# A minibinder against the transcription factor Pcc1

The binder covered a two-part surface on Pcc1 from Dimargaritaceae: an exposed β-strand edge and the helical face beside it, where hydrophobic side chains lie among several charged ones. The 63-residue starting design paired its first strand with that edge and laid its first helix along the face. All structures and binding effects described here were predicted by computation, and none was measured.

Target sequence: MSDTTTTTSNLPHKLQLAVPFPDAKAATTAAEVLCVDREVSAHQIQTTFATEAHILQVTFAAANLRILRIATNSFFDMLTMVTRTMEAFSLDTTD

Starting binder sequence: SELSITLEIKLKAKDPEDLEMMKFLVNRFLFFLENADDDDDDDIEEIRRMLKEIQDFNHKISQ

This is the structural model for those sequences.
């Protein structure tokens, strides 16, 4: 008899990414760059950036799949750009 | 909607080529989900196939 109602929050579509960087400073810098519009409407999408050691954790929670897709597509574009920029400027061995 | 998902992807790609492939796979998967009919067994099987493809690729690039 139990009606298993799949009641979720208004943001039922979730995607979590874990992105490794060379060190914690790189991960933090990436988080700052990637978190351009973190303060968009929480009713439609919440994007959370957190660093754990050298790993950037990104969580998307979206109201619908189209919003999730657009957000993740944009994130991958930005991530690619950040990764190339960090490689271009990384790693002068002084000493 | 009945098609709610939770994905966890552990990227290990420092290679832009791998990031582009992951972007393509995830975008294709989410686009299919957006248009899928959750009452259609063929669509459900394709969803599972695409999810496995993403997970297998992520595992491969992680080691």
């Amino acid at each position: 008899m139990s009606d298993t109602t799949t009641t979720t929050s208004n943001l039922p579509h979730k995607l979590q990414l874990a992105v490794p960087f060379p060190d914690a400073k790189a991960a933090t810098t990436a988080a700052e760059v990637l978190c351009v519009d973190r303060e968009v409407s929480a009713h439609q999408i919440q994007t959370t950036f957190a660093t754990e050691a050298h790993i950037l954790q990104v969580t998307f929670a979206a109201a619908n799949l189209r919003i999730l897709r657009i957000a993740t597509n944009s994130f991958f574009d930005m991530l690619t750009m950040v990764t190339r920029t960090m490689e271009a400027f990384s790693l002068d061995t002084t000493d | 909607s009945e098609l709610s998902i939770t994905l966890e992807i552990k990227l290990k790609a420092k290679d832009p080529e791998d990031l582009e492939m992951m972007k393509f796979l995830v975008n294709r998967f989410l686009f299919f989900l957006e248009n899928a009919d959750d009452d259609d067994d063929d669509d459900i099987e394709e969803i599972r196939r695409m999810l496995k493809e993403i997970q297998d690729f992520n595992h491969k690039i992680s080691q």

Each variant was made from the reference, meaning the best design up to that point. Substitutions are always in the binder, and Pcc1 residues are marked as the target's.

1. The first variant was L11R+K14L. In the strand, L11 had grazed target V19, P20 and F76, while K14, in the following loop, had brushed target T83 and E87. The pair was predicted to be severely damaging. R11 made only faint contact with target P22, and L14 found no firm packing. Putting a charge beside a hydrophobic patch was the likely problem, though the two substitutions were not separated.

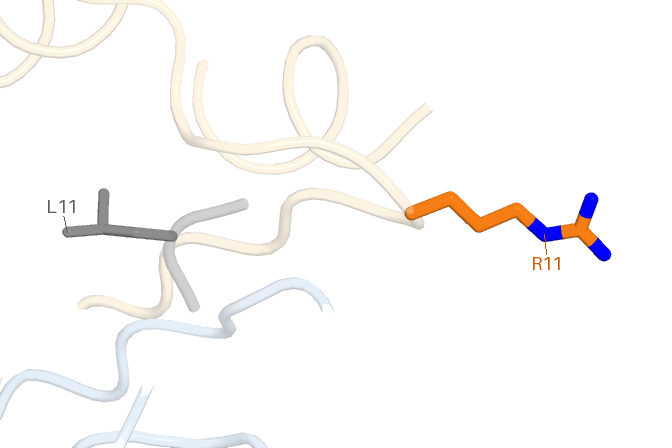
L11R, with the old binder laid onto the new pose; close-ups show the old side chain in gray, the new one in orange and target residues in blue, though none is near enough to draw here. Only one of the repeated predictions is pictured each time, with dashes for its possible hydrogen bonds; some don't hold up in repeat predictions, and the text doesn't count them.

2. In I5V+K12Y+F31Y, I5 had paired its backbone with target K14, K12 had skimmed target P20, and F31 had rested against target R69. The combination was predicted to be tolerated, with essentially no change, and the starting design remained the reference. V5 and Y31 kept the old contacts, Y12 settled onto target P20, and L11 closed on target V19 and F76. The added contacts brought no evident benefit.

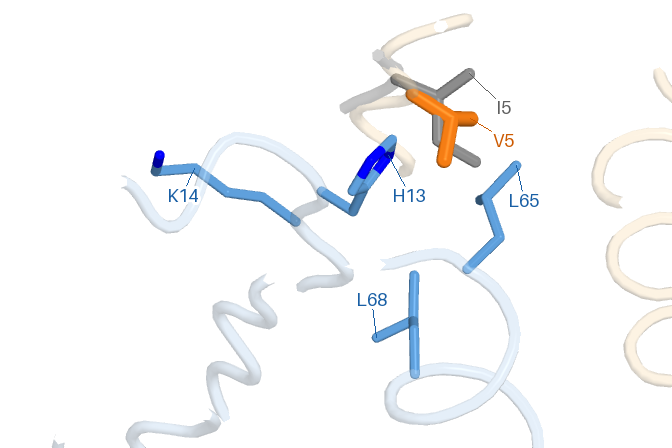
I5V beside target H13, K14, L65 and L68.

3. I5V+T6D+L19I changed the strand-paired I5, its neighbor T6, which had no lasting target contact, and the helix residue L19, which lay against target L79. This variant was expected to enhance affinity and became the reference. V5 now packed against target H13 and L65, D6 lightly touched target K14, and I19 reached target T80 and T83 as well as L79. The β-branched isoleucine may have fitted this helical surface better, and aspartate may have complemented the nearby lysine, but no single substitution could be credited.

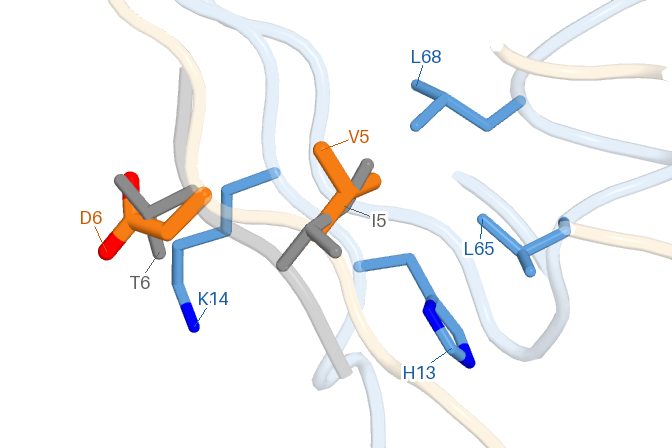
I5V and T6D with target H13, K14, L65 and L68.

4. Next came E8N+L11I+P16A+L30A. E8 had brushed target Q16, and L11 had bonded to the backbone of target A18 while contacting target V19. P16 had leaned on target T83 and R84, and L30 on target L68 and R69. Affinity was expected to be greatly reduced. The binder could not be placed with confidence, so its new contacts were unknown. The two alanines plausibly removed packing at widely separated points on the helix.

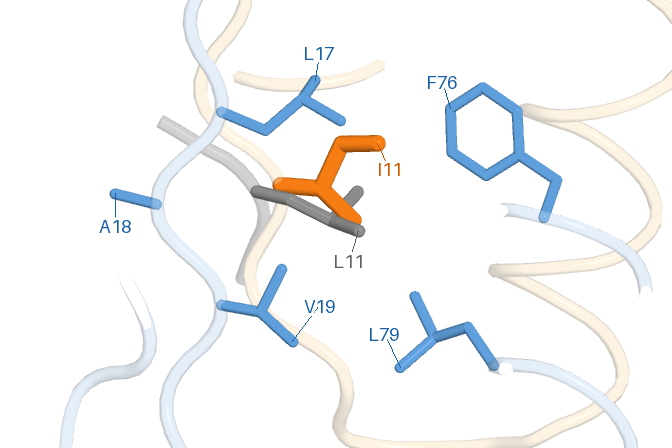
L11I with target L17, A18, V19, F76 and L79.

5. K23I+N27S+E34Y replaced three polar helix residues. K23 had lain on target F76 and formed a salt bridge with target D77, N27 had contacted target R69, and E34 had bridged to that arginine while touching target R66. The set was predicted to be highly damaging, and no reliable pose emerged. Neither isoleucine nor tyrosine can supply the original charge, so loss of both salt bridges was a reasonable explanation.

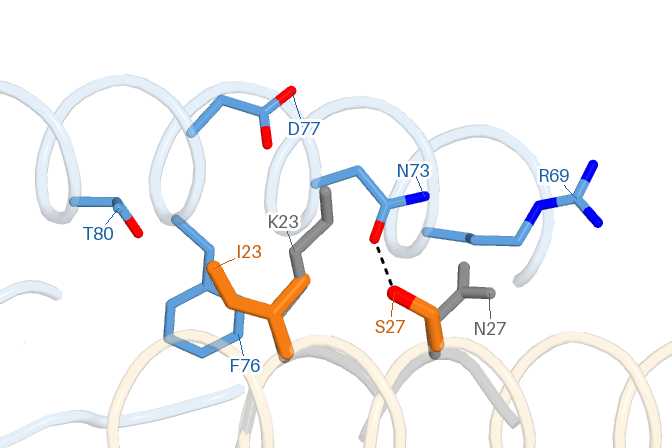
K23I and N27S facing target R69, N73, F76, D77 and T80.

6. L11F+K23V altered the leucine beside target A18 and V19 and the lysine that engaged target F76 and D77. Together they were expected to reduce affinity sharply. The binding arrangement was left uncertain. Valine could not preserve the salt bridge and is a poor helix former, while phenylalanine may have been too bulky for its site.

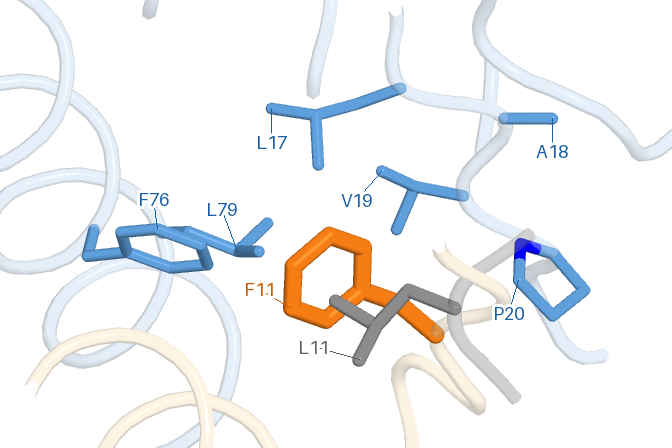
L11F, with the variant laid onto the earlier design's pose, near target L17, A18, V19, P20, F76 and L79.

7. K12P+F31Y changed the loop lysine that skimmed target P20 and the aromatic ring on target R69. It was predicted to be advantageous, and both substitutions were carried forward. P12 and Y31 made much the same contacts as their predecessors, but A13 gained a backbone hydrogen bond with target P20 and packing against target F21, and L11 shifted from target V19 to F76. Since F31Y had appeared in the neutral second variant, proline was the likelier contributor, perhaps by restraining the loop in a shape that extended the backbone pairing.

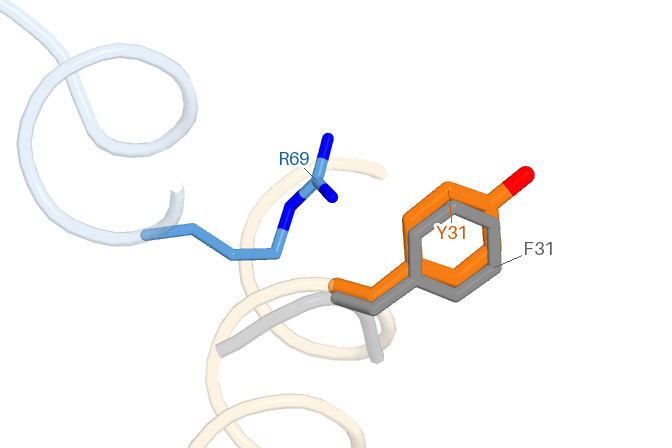
F31Y next to target R69.

8. S4P+E8S+I9V+K10V ran along the strand and the loop before it. S4 had grazed target P12 and H13, and E8 target Q16. I9 had packed against target L15 and L17 while pairing with target Q16 and A18, and K10 had rested on target P20. Expected to enhance affinity, this variant became the new reference. S8 hydrogen-bonded to target Q16, V9 kept the pairing and its contact with target L17, and P4 and V10 retained the old partners. A short polar side chain and two strand-favoring valines probably suited this edge, although their contributions were not isolated.

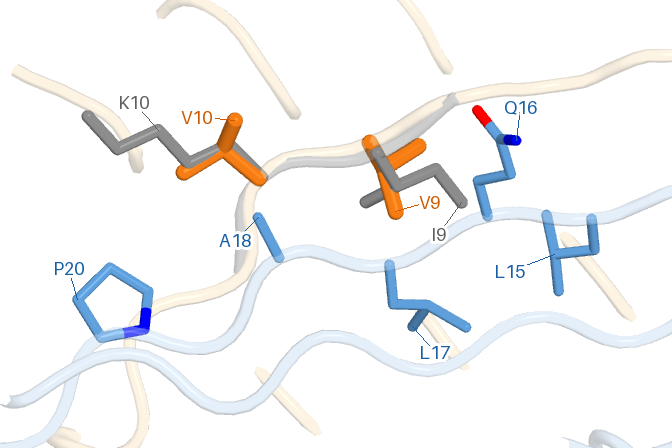
I9V and K10V along target L15, Q16, L17, A18 and P20.

9. In A13D+K23M+Y31W, the old alanine had engaged target P20 and F21, the lysine target N73, F76 and D77, and the tyrosine target R69. The result was predicted to be strongly damaging. D13 touched target P20 without the backbone bond, M23 kept only target F76, and W31 stayed on target R69. Methionine resembles the hydrocarbon stem of lysine but lacks its charge, so the lost salt bridge and the disturbed loop were both plausible causes.

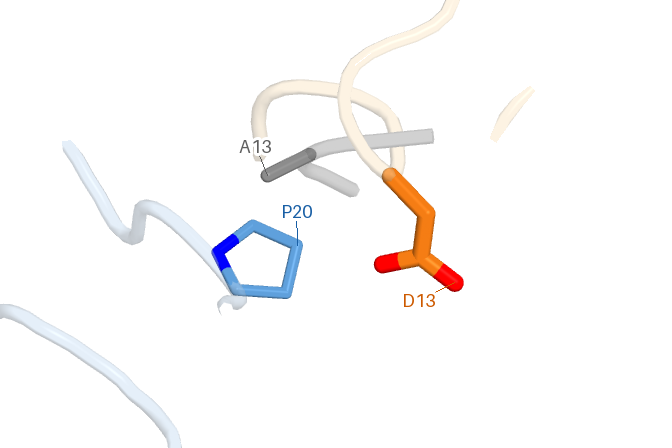
A13D near target P20, with the old binder laid onto the new pose.

10. P4Q+L7M+I19L+E34H spanned the interface. P4 had brushed target P12 and H13, and L7 had lain on target L15. I19 had covered target L79, T80 and T83, and E34 had touched target L65 and R66 while bridging to R69. A large reduction in affinity was expected. Q4 packed more closely and M7 preserved the old contacts, but L19 reached only target L79, H34 made no salt bridge, and A13 lost its backbone bond to target P20. Those losses probably outweighed the added packing.

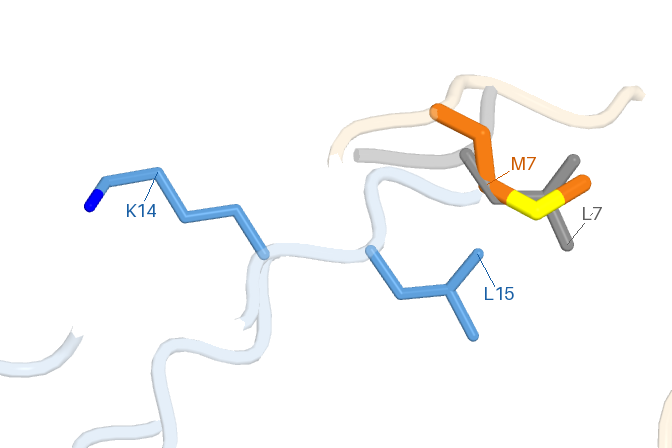
L7M beside target K14 and L15.

11. K23R+L33V+E34V replaced the salt-bridge partners of target D77 and R69, along with L33, which had leaned on target L65. This too was predicted to be very damaging. R23 maintained the bridge to target D77 and V33 still touched target L65, but V34 lost target R66 and R69, and N27 also left that second arginine. The contacts pointed toward the missing glutamate, though adjacent valines could also have weakened the helix.

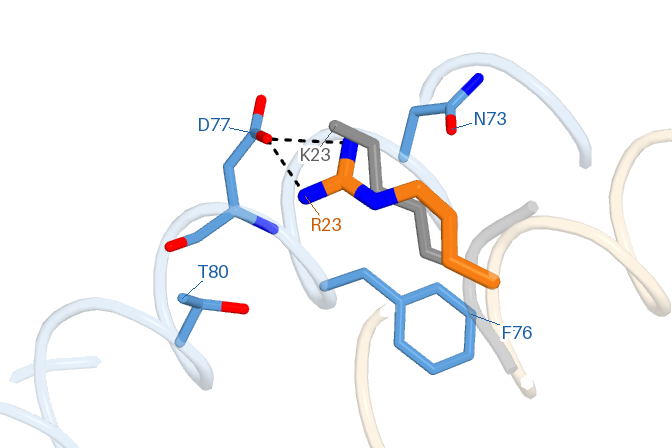
K23R with target N73, F76, D77 and T80.

12. V9I+A13Q enlarged the valine on target L17 and the alanine against target P20 and F21. The pair was expected to reduce affinity. I9 remained backbone-paired but lost its packing, while Q13 formed hydrogen bonds with target T83 and gave up the backbone bond to target P20. Isoleucine had served at position 9 in earlier references, so the rearranged loop seemed the more likely cause.

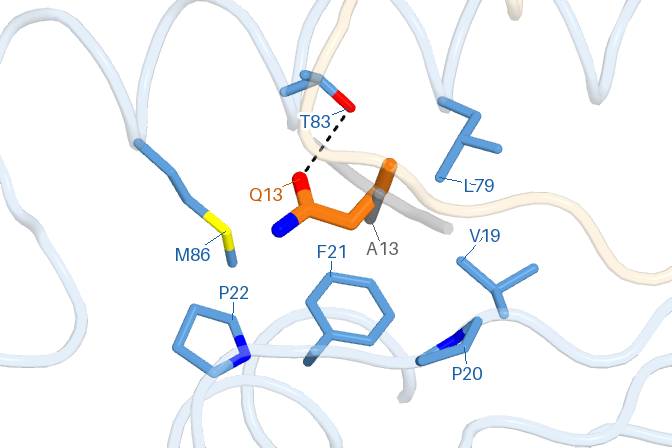
A13Q among target V19, P20, F21, P22, L79, T83 and M86.

13. For L3Y+I19F+K23H, L3 had just reached target H13 and L65, I19 had covered target L79, T80 and T83, and K23 had engaged target N73, F76 and D77. The variant was predicted to be damaging. Y3 remained peripheral, F19 exchanged target T83 for F76, and H23 hydrogen-bonded to target N73 but made no salt bridge. The new bond apparently did not compensate for that loss and for the broken backbone bond between A13 and target P20.

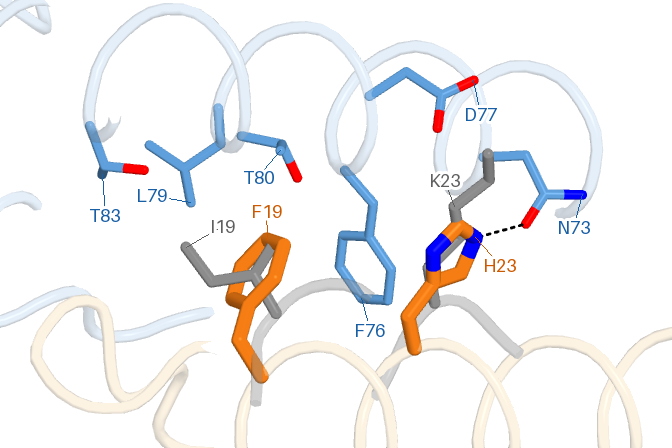
I19F and K23H facing target N73, F76, D77, L79, T80 and T83.

14. K14V+I19F+E20P+Y31Q followed. K14 had grazed target T83, I19 had sat on target L79, T80 and T83, E20 had touched target T80 and bridged to R84, and Y31 had lain on target R69. These substitutions were expected to reduce affinity substantially. V14 gained a backbone bond with target P20 and F19 kept the old partners, but P20 of the binder made no lasting contact and Q31 scarcely reached target R69. Besides removing a salt bridge, proline may have distorted the helix, since it lacks a backbone amide hydrogen.

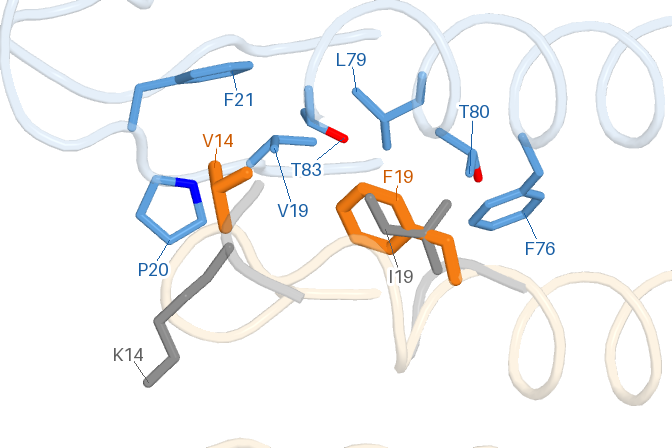
I19F and K14V with target V19, P20, F21, F76, L79, T80 and T83.

15. In P4K+L11A+I19G+N27F, P4 had lain loosely by target P12 and H13, L11 against target F76 and L79, I19 against target L79, T80 and T83, and N27 against target R69. The combination was predicted to be severely damaging. No dependable complex was obtained. Truncating L11 and I19 probably hollowed out the packing around target L79, and glycine may also have loosened the helix.

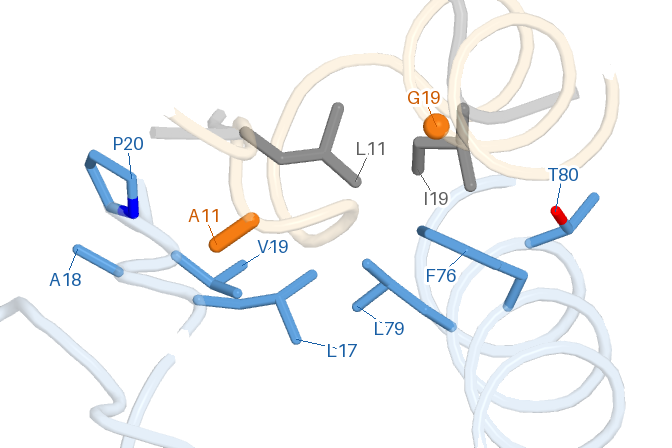
L11A and I19G, with the variant laid onto the earlier design's pose, near target L17, A18, V19, P20, F76, L79 and T80.

16. V26I+L30M exchanged two hydrophobic helix residues, V26 on target F76 and L30 on target L68 and R69. Affinity was expected to be steeply reduced. The binder's placement was uncertain, leaving no contacts to explain so large an effect from such conservative substitutions. This part of the interface may have had little room for a different shape.

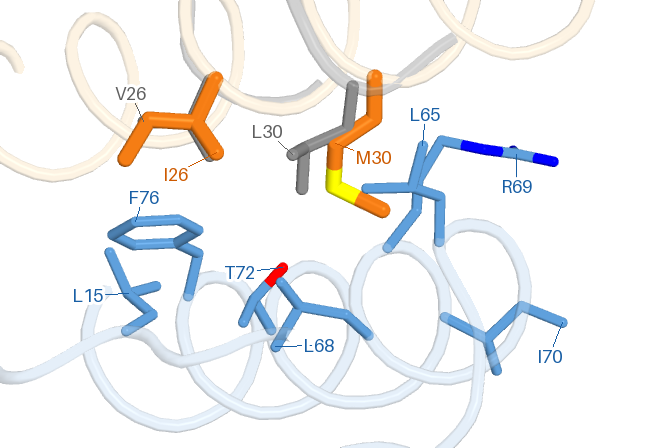
L30M and V26I, with the variant laid onto the earlier design's pose, near target L15, L65, L68, R69, I70, T72 and F76.

17. K14F+M22L changed the loop lysine that brushed target T83 and the methionine resting on target F76. The pair was predicted to be highly damaging, and again no trustworthy pose resulted. Branched leucine may have failed to follow the flexible methionine's path, or the loop may not have accommodated an aromatic ring.

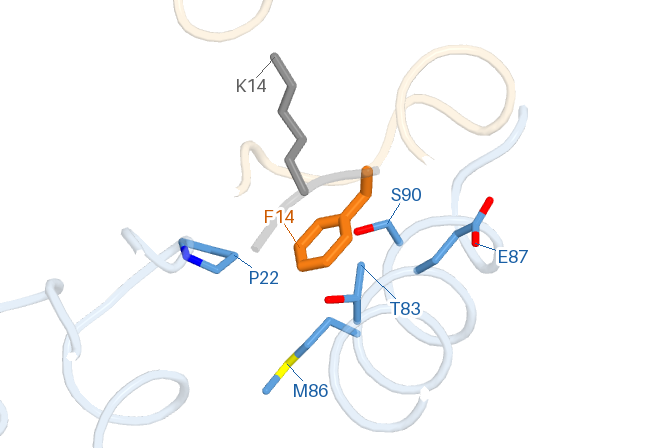
K14F near target P22, T83, M86, E87 and S90.

The best design overall was variant 8, which accumulated I5V+T6D+L19I, K12P+F31Y and S4P+E8S+I9V+K10V. Together these were expected to enhance affinity greatly over the start, and the interface was modelled with confidence.

Final binder sequence: SELPVDLSVVLPAKDPEDIEMMKFLVNRFLYFLENADDDDDDDIEEIRRMLKEIQDFNHKISQ

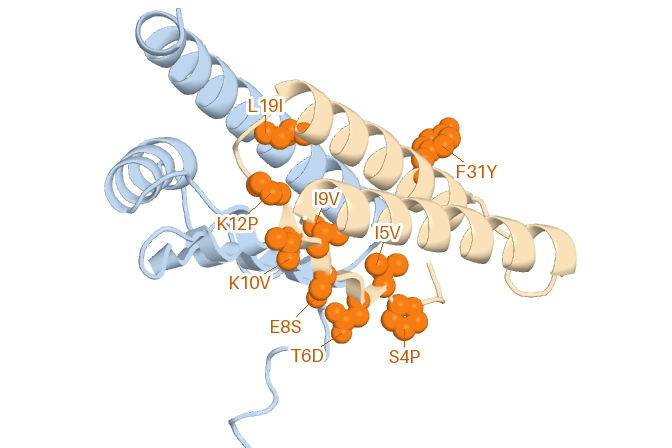
The whole final complex, with the target in pale blue, the binder in pale orange and the side chains that differ from the start as orange spheres.

The predictions favored a binder strand paired with target K14, Q16 and A18, carrying aliphatic side chains at V5, L7, V9, V10 and L11, and a small hydrogen-bonding S8 opposite target Q16. In the loop, proline at 12 followed by alanine at 13 went with an additional backbone bond to target P20.

On the helix, they favored closely fitted hydrophobic residues: P16 and I19 on the target stretch from L79 to R84, M22 and V26 joining L11 around target F76, and L30 and L33 against target L68 and L65. Complementary charges accompanied this packing, with E20, K23 and E34 meeting target R84, D77 and R69, and N27 and an aromatic residue at 31 also lying against that last arginine.

The predictions disfavored variants that removed any of those three charges, enlarged A13, replaced L11 or binder K14, put proline at 20, or reshaped the hydrophobic residues at 22, 26 and 30. Because every variant combined substitutions, these preferences were better supported as a pattern than at any single position.